Student: The target is Cx9C motif-containing protein 4, mitochondrial, from Agaricomycetes.

Target sequence: MSDTVRSCHAEARTLGSCLDANAYRPDKCDKLVKALYLCCDEMYKKGGRGAESSACPMQSVVERWLKRHTDADVDSRG

Starting nanobody, numbered sequentially: QVQLVESGGGLVQPGGSLRLSCAASGFFFRIFRMNWVRQPPGKGLEWVSDIPTVDKKTTYADSVEGRFTIIRDNDKKMVYLQMTSLKTEDTAVYYCARGTIVYDTTRDLEDLDYEGQGTQVTVSS

Predicted starting complex, target first:
Amino acid sequence: MSDTVRSCHAEARTLGSCLDANAYRPDKCDKLVKALYLCCDEMYKKGGRGAESSACPMQSVVERWLKRHTDADVDSRG
Amino acid sequence: QVQLVESGGGLVQPGGSLRLSCAASGFFFRIFRMNWVRQPPGKGLEWVSDIPTVDKKTTYADSVEGRFTIIRDNDKKMVYLQMTSLKTEDTAVYYCARGTIVYDTTRDLEDLDYEGQGTQVTVSS
Repeated sequence: MSDTVRSCHAEARTLGSCLDANAYRPDKCDKLVKALYLCCDEMYKKGGRGAESSACPMQSVVERWLKRHTDADVDSRG
Repeated sequence: QVQLVESGGGLVQPGGSLRLSCAASGFFFRIFRMNWVRQPPGKGLEWVSDIPTVDKKTTYADSVEGRFTIIRDNDKKMVYLQMTSLKTEDTAVYYCARGTIVYDTTRDLEDLDYEGQGTQVTVSS
């Protein structure tokens, strides 16, 4: 039985590798940053009040970030 | 569990130097910006410095620029604050604080989601 709790560790590791390869051009890692925030948001929504992960900011920080980027994500949904 | 443990505070004379350390554990340290903040006696929290994950474009509050240096070691999961030319107004409890992931270079305390218990720095004759 696989654990259905999303830890977002894979997303964090992939982002870390991208940042190492693009130290002064972190914008090249933009899709991976967004992927991590979306993973964290899903984890918080499915995990309820007590959810946490070593790969994720606090829920309030994730929500604040996504609010700033939700309109852009909707517009670029194509 | 996110843990940030500050150390290295103490009593120092004006003009002196001190190096604070912050040991981090329980999270993917290298993807988070890290910060120092401080609380002077009888005042609220005050942002001091920010260090990005990889590009070393550090920033500082105007009151400490040129005197303080933030350093990180991603392999050891450590953040440091090298303080020089200390003044009495630098007296405060200093906290290591976790910032946002990568982008949001911000001096906004609301983006700092964890801090440690702090280390006391006292600058006095």

Tutor: All structures and outcomes here are computed rather than measured, with a model scoring each interface.

Student: What does the binder mutation Phe27Tyr do?

Tutor: It leaves the score about level. Either ring only grazes the target's Ser54, so the added hydroxyl seems to find no partner.

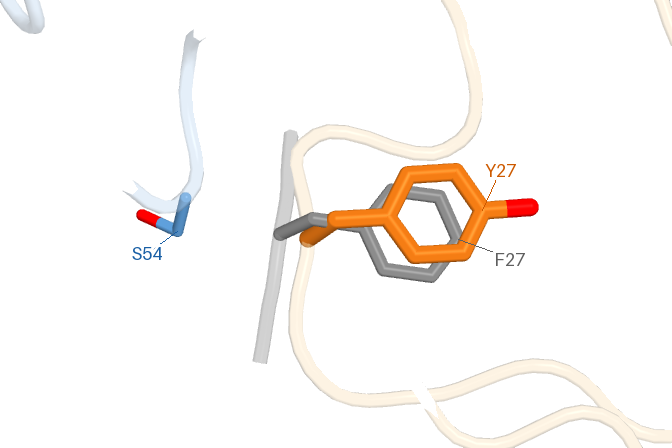
Phe27Tyr near target Ser54, with the old side chain gray, the new one orange and target residues blue. In every panel, a dashed line is a polar contact in that particular model; the discussion ignores those that don't recur across predictions.

Student: And Glu110Trp?

Tutor: The score hardly moves. Glutamate forms a salt bridge with target Arg64, whereas tryptophan has no lasting contact. Binder Asp108 loses its bridge to Arg64 too, but binder Asp111 keeps one, which may suffice.

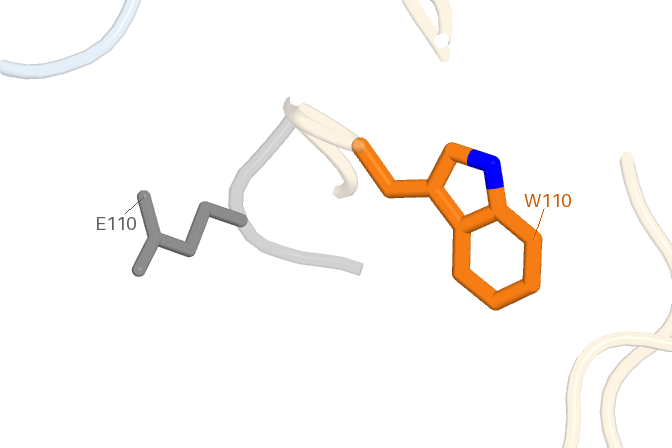
Glu110Trp, with the old binder overlaid on the new pose and no target residue near enough to draw.

Student: What about Phe27Tyr/Val54Ile?

Tutor: It ties with the parent sequence. Tyr27 settles against target Ser54, while Ile54 keeps valine's contact with target Ala23 but loses Leu19.

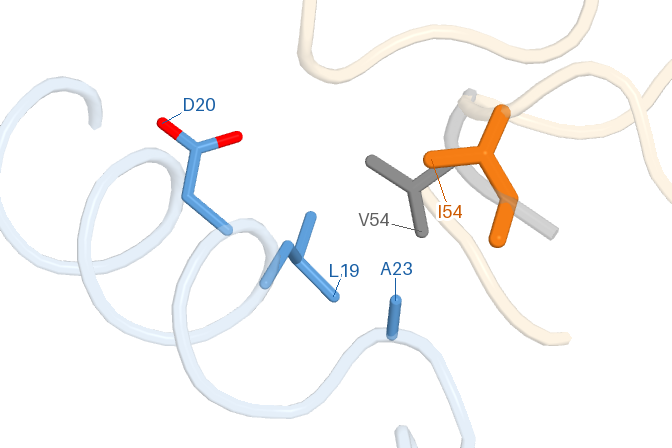
Val54Ile beside target Leu19, Asp20 and Ala23.

Student: How does Thr100Arg fare?

Tutor: About the same by the score. Threonine skims target Tyr37 and Val61, while arginine puts a positive charge near target Arg64. Binder Asp108 loses its salt bridge, and binder Asp113 its contacts with target Met58 and Val61. These changes look unfavorable and don't explain the tie.

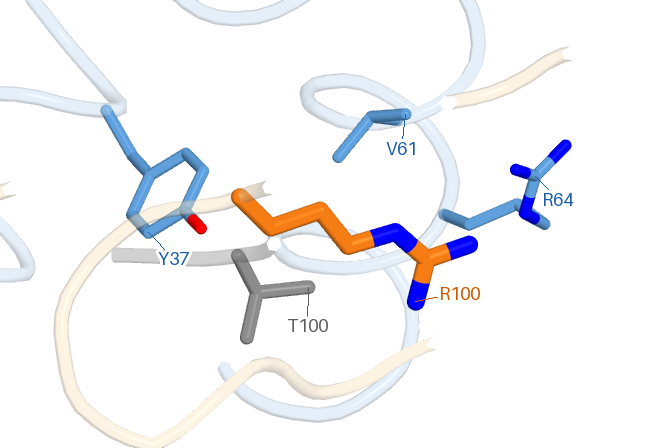
Thr100Arg with target Tyr37, Val61 and Arg64.

Student: What happens with Ile101Met?

Tutor: It is inferior by the score. Both residues lie against target Leu36, Tyr37 and Pro57 and hydrogen-bond to Tyr37 through their backbone. However, binder Val102 loses target Leu19, and binder Glu110 its bridge to Arg64. Flexible methionine may brace the loop less well than branched isoleucine.

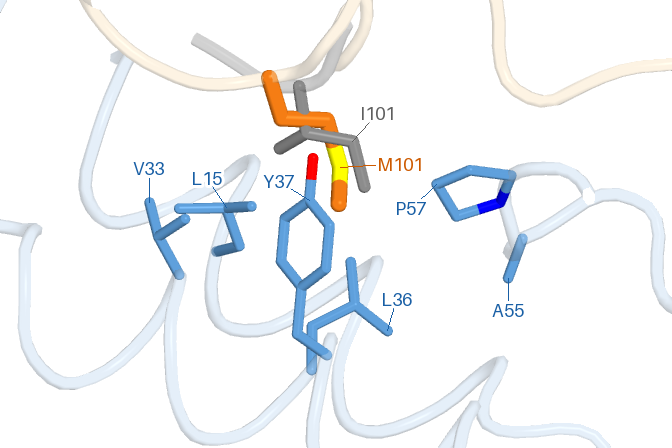
Ile101Met among target residues including Leu36, Tyr37 and Pro57.

Student: And Ile101Phe, at the same position?

Tutor: That one is comparable to the parent sequence. The ring covers the same hydrophobic patch and reaches target Val33, though the backbone bond to Tyr37 goes, and contacts elsewhere are both gained and lost. The site apparently has room, so size is unlikely to be methionine's problem.

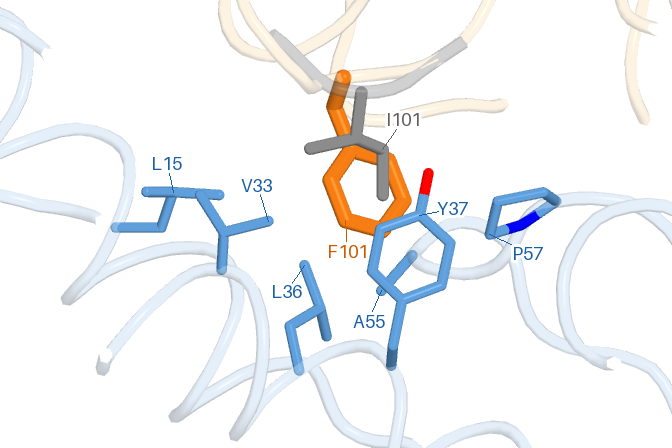
Ile101Phe among target residues including Val33, Leu36, Tyr37 and Pro57.

Student: What does Phe28His/Ile31Thr do?

Tutor: It is far inferior by the score. In the parent sequence, Phe28 nestles among target His9, Ala12, Arg13, Ser54 and Ala55, with a backbone hydrogen bond to Ser54, and Ile31 meets target Ala12 and Leu15. The mutant cannot be placed reliably, so its contacts are unknown. More polar side chains probably suit this helix face poorly, but the step cannot separate the two mutations.

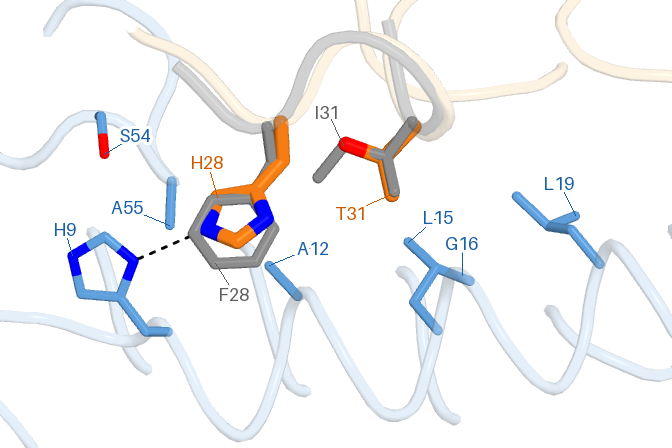
Phe28His/Ile31Thr with target residues including His9, Ala12, Leu15 and Ser54.

Student: How about Glu110Asp?

Tutor: The score is essentially unchanged. The shorter acid gives up the salt bridge and only brushes target Val61 and Arg64. As with tryptophan, this bridge looks dispensable.

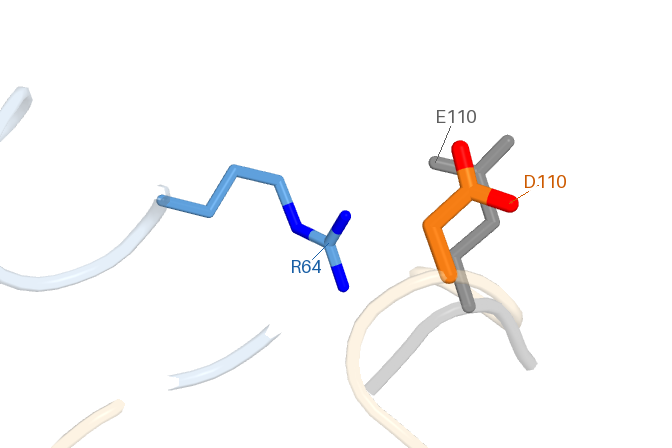
Glu110Asp near target Arg64.

Student: And lengthening an acid, with Asp104Glu?

Tutor: It comes out even. Glutamate preserves the salt bridge to target Arg68 and adds contact with His69, while binder Phe28 loses its packing against target Ser54. Either length seems able to deliver the charge.

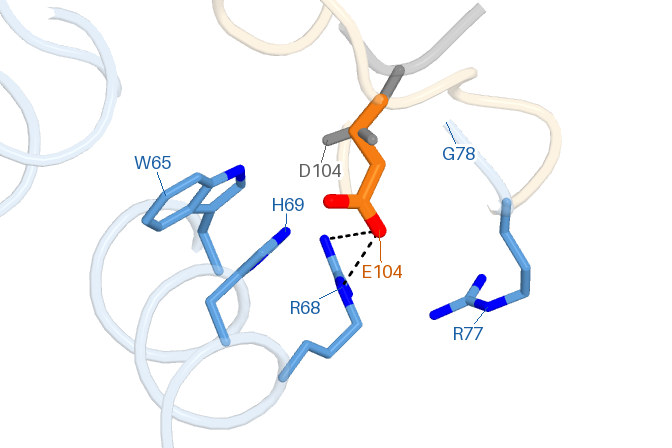
Asp104Glu with target residues including Trp65, Arg68 and His69.

Student: What comes of Asp111Tyr?

Tutor: Another tie, so the starting design remains the parent sequence. Tyrosine rests against target Arg64 in place of a salt bridge, and some packing elsewhere is lost. Binder Asp108 and Glu110 still pair with that arginine, which suggests the acids cover for one another.

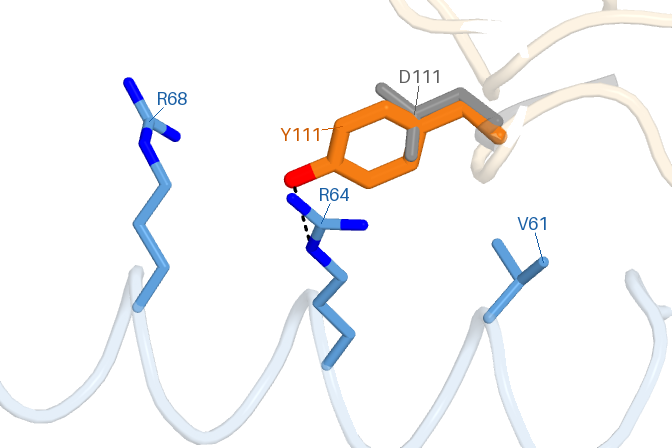
Asp111Tyr with target Val61, Arg64 and Arg68.

Student: What about Thr53Pro?

Tutor: It is superior by the score and becomes the parent sequence. Both residues only graze target Leu19, so contacts don't explain the gain. Proline restricts the backbone and, following binder Pro52, might hold the loop in a useful shape.

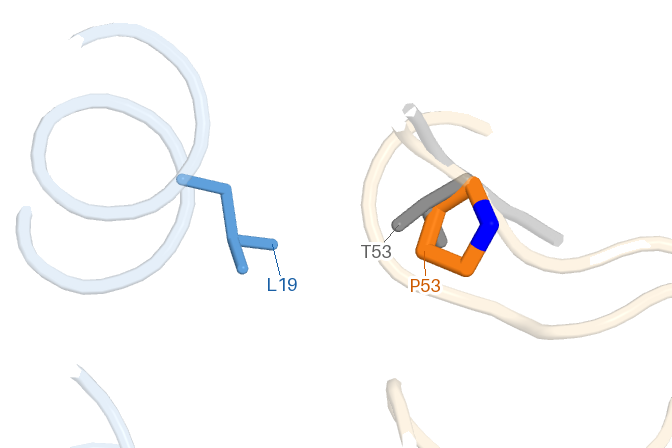
Thr53Pro near target Leu19.

Student: How does Phe32Val/Val54Met compare with that?

Tutor: By the score it is inferior, and it is dropped. Phe32 leans on target Pro57, a common ring-to-ring pairing that the smaller valine doesn't sustain. Position 54 shifts from target Leu19 to Pro26. Binder Phe28 also loses its backbone bond to target Ser54, and binder Asp113 and Tyr114 lose interactions with target Met58. Either mutation could be responsible.

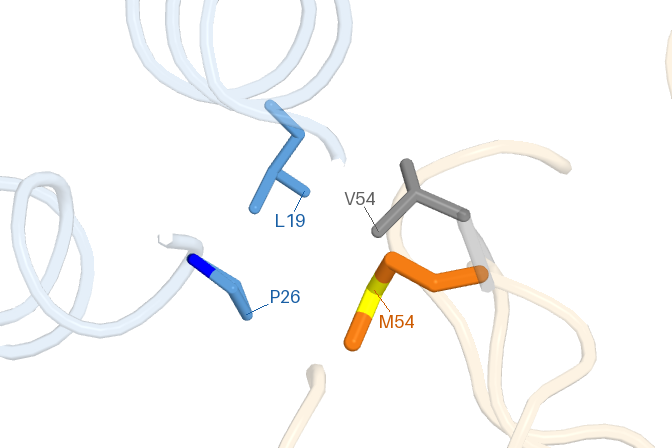
Val54Met with target Leu19 and Pro26.

Student: And Phe27His?

Tutor: This step is also inferior by the score. In the current parent sequence Phe27 sits against target Ser54, which histidine scarcely reaches. The same Ser54 backbone bond and Met58 interactions disappear, although binder Arg98 and Tyr103 gain hydrogen bonds. Since tyrosine is tolerated in the starting design, a larger six-membered ring may help position this loop.

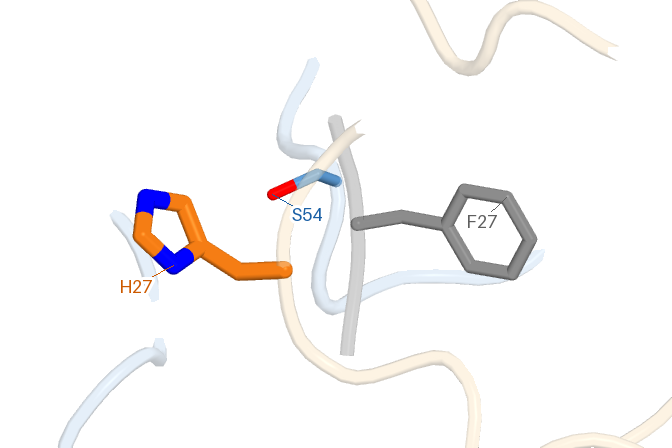
Phe27His near target Ser54, with the old binder overlaid on the new pose.

Student: What does Phe32Tyr/Glu110Asp give?

Tutor: A level score, so neither is kept. Tyr32 retains the ring contact with target Pro57, and Asp110 touches target Arg64 without a salt bridge. Binder Tyr103 gains contacts with target Pro26, Asp30 and Val33. Binder Phe28 loses its backbone bond here too, so that loss alone probably doesn't explain the previous two steps.

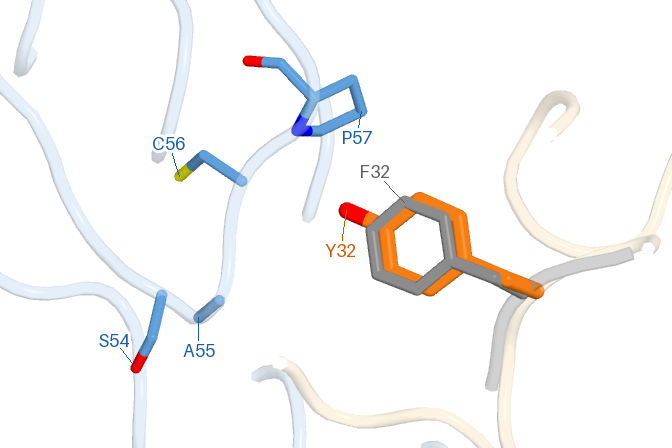
Phe32Tyr beside target Ser54, Ala55, Cys56 and Pro57.

Student: What happens with Thr105Ser?

Tutor: It is far superior by the score and joins Pro53 in the parent sequence. Neither threonine nor serine holds a steady contact with the target. Nearby, though, binder Tyr103 gains packing against target Val33, and binder Asp104 a hydrogen bond to target His69. Removing threonine's methyl group may let the loop seat these neighbors better.

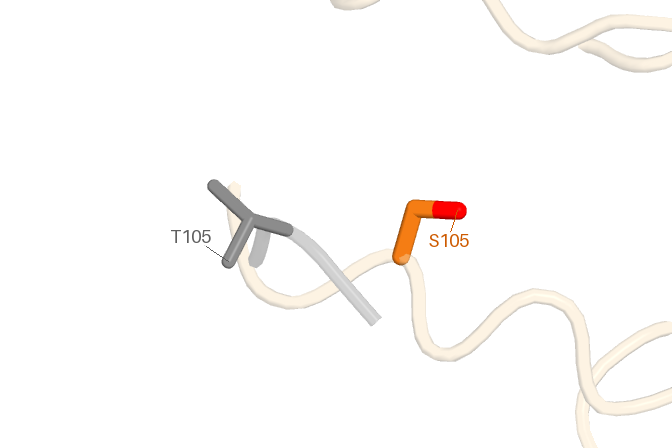
Thr105Ser, with no target residue near enough to draw.

Student: And Asp55Phe/Thr106Gly?

Tutor: The pair is superior by the score, and both are carried forward. Asp55 lies against target Pro26, whereas Phe55 just skims Ala23. Thr106 brushes target Arg68, and glycine has no stable contact. These sparser contacts don't account for the gain, and neither mutation can be credited alone.

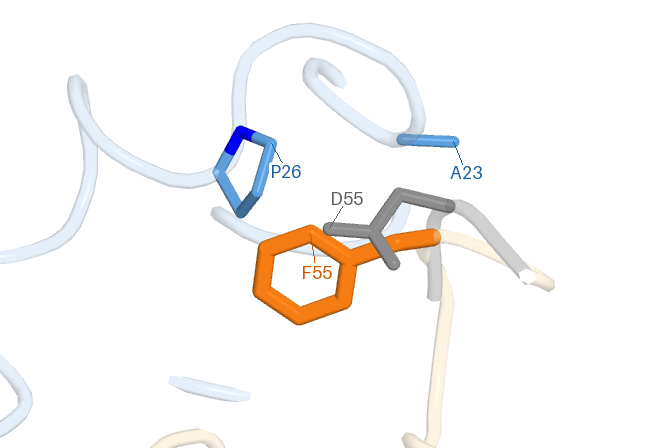
Asp55Phe with target Ala23 and Pro26.

Student: How does Arg30Leu fare?

Tutor: It is far inferior by the score, so arginine stays. Arg30 lies along target Leu19 and forms a salt bridge with Asp20, using both its aliphatic stem and its charged tip. Leucine, shorter and neutral, makes only glancing contact with target Gly16, Leu19 and Asp20, and binder Asp104 loses its bond to target His69. The site likely needs reach and positive charge.

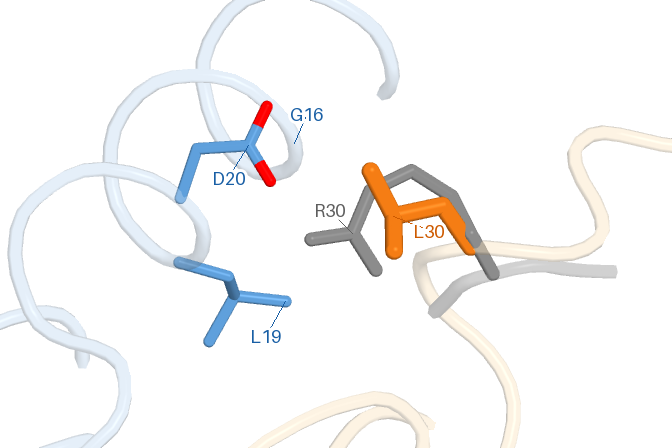
Arg30Leu with target Gly16, Leu19 and Asp20.

Student: Which design is best overall?

Tutor: The one carrying Thr53Pro/Asp55Phe/Thr105Ser/Thr106Gly. It is far superior to the start by the score, and its interface is predicted with confidence.

Final sequence: QVQLVESGGGLVQPGGSLRLSCAASGFFFRIFRMNWVRQPPGKGLEWVSDIPPVFKKTTYADSVEGRFTIIRDNDKKMVYLQMTSLKTEDTAVYYCARGTIVYDSGRDLEDLDYEGQGTQVTVSS

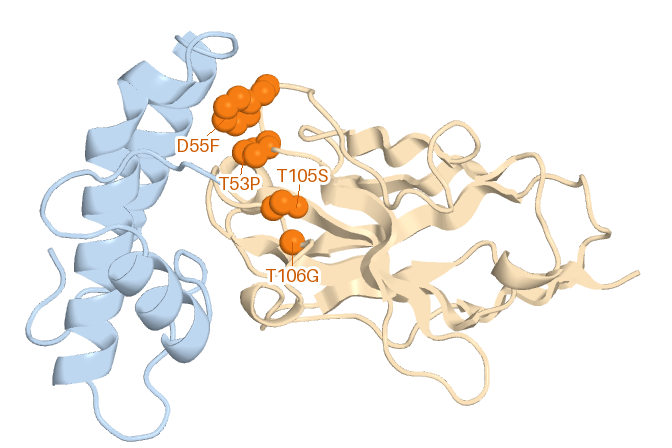
The final complex, with the target pale blue, the binder pale orange and side chains that differ from the start as orange spheres.

Student: So what does this target want from a binder?

Tutor: The predictions favor hydrophobic anchors supported by complementary charges. Binder Phe28 and Ile31 cover the target helix around Ala12, and Arg30 reaches target Asp20. Isoleucine or phenylalanine at 101 fits the patch of target Leu36, Tyr37 and Pro57, while phenylalanine or tyrosine suits binder positions 27 and 32. Binder Tyr103 hydrogen-bonds to target Asp30, and binder Asp113 and Tyr114 hold target Met58.

Binder acids at 104, 108, 110 and 111 face target Arg64 and Arg68, though individual bridges to Arg64 appear expendable. The gains come from loop positions with little direct contact: proline at 53, serine at 105, and Phe55 together with Gly106.

The predictions disfavor leucine at 30 and the polar pair Phe28His/Ile31Thr most strongly, followed by methionine at 101, histidine at 27 and the pair Phe32Val/Val54Met.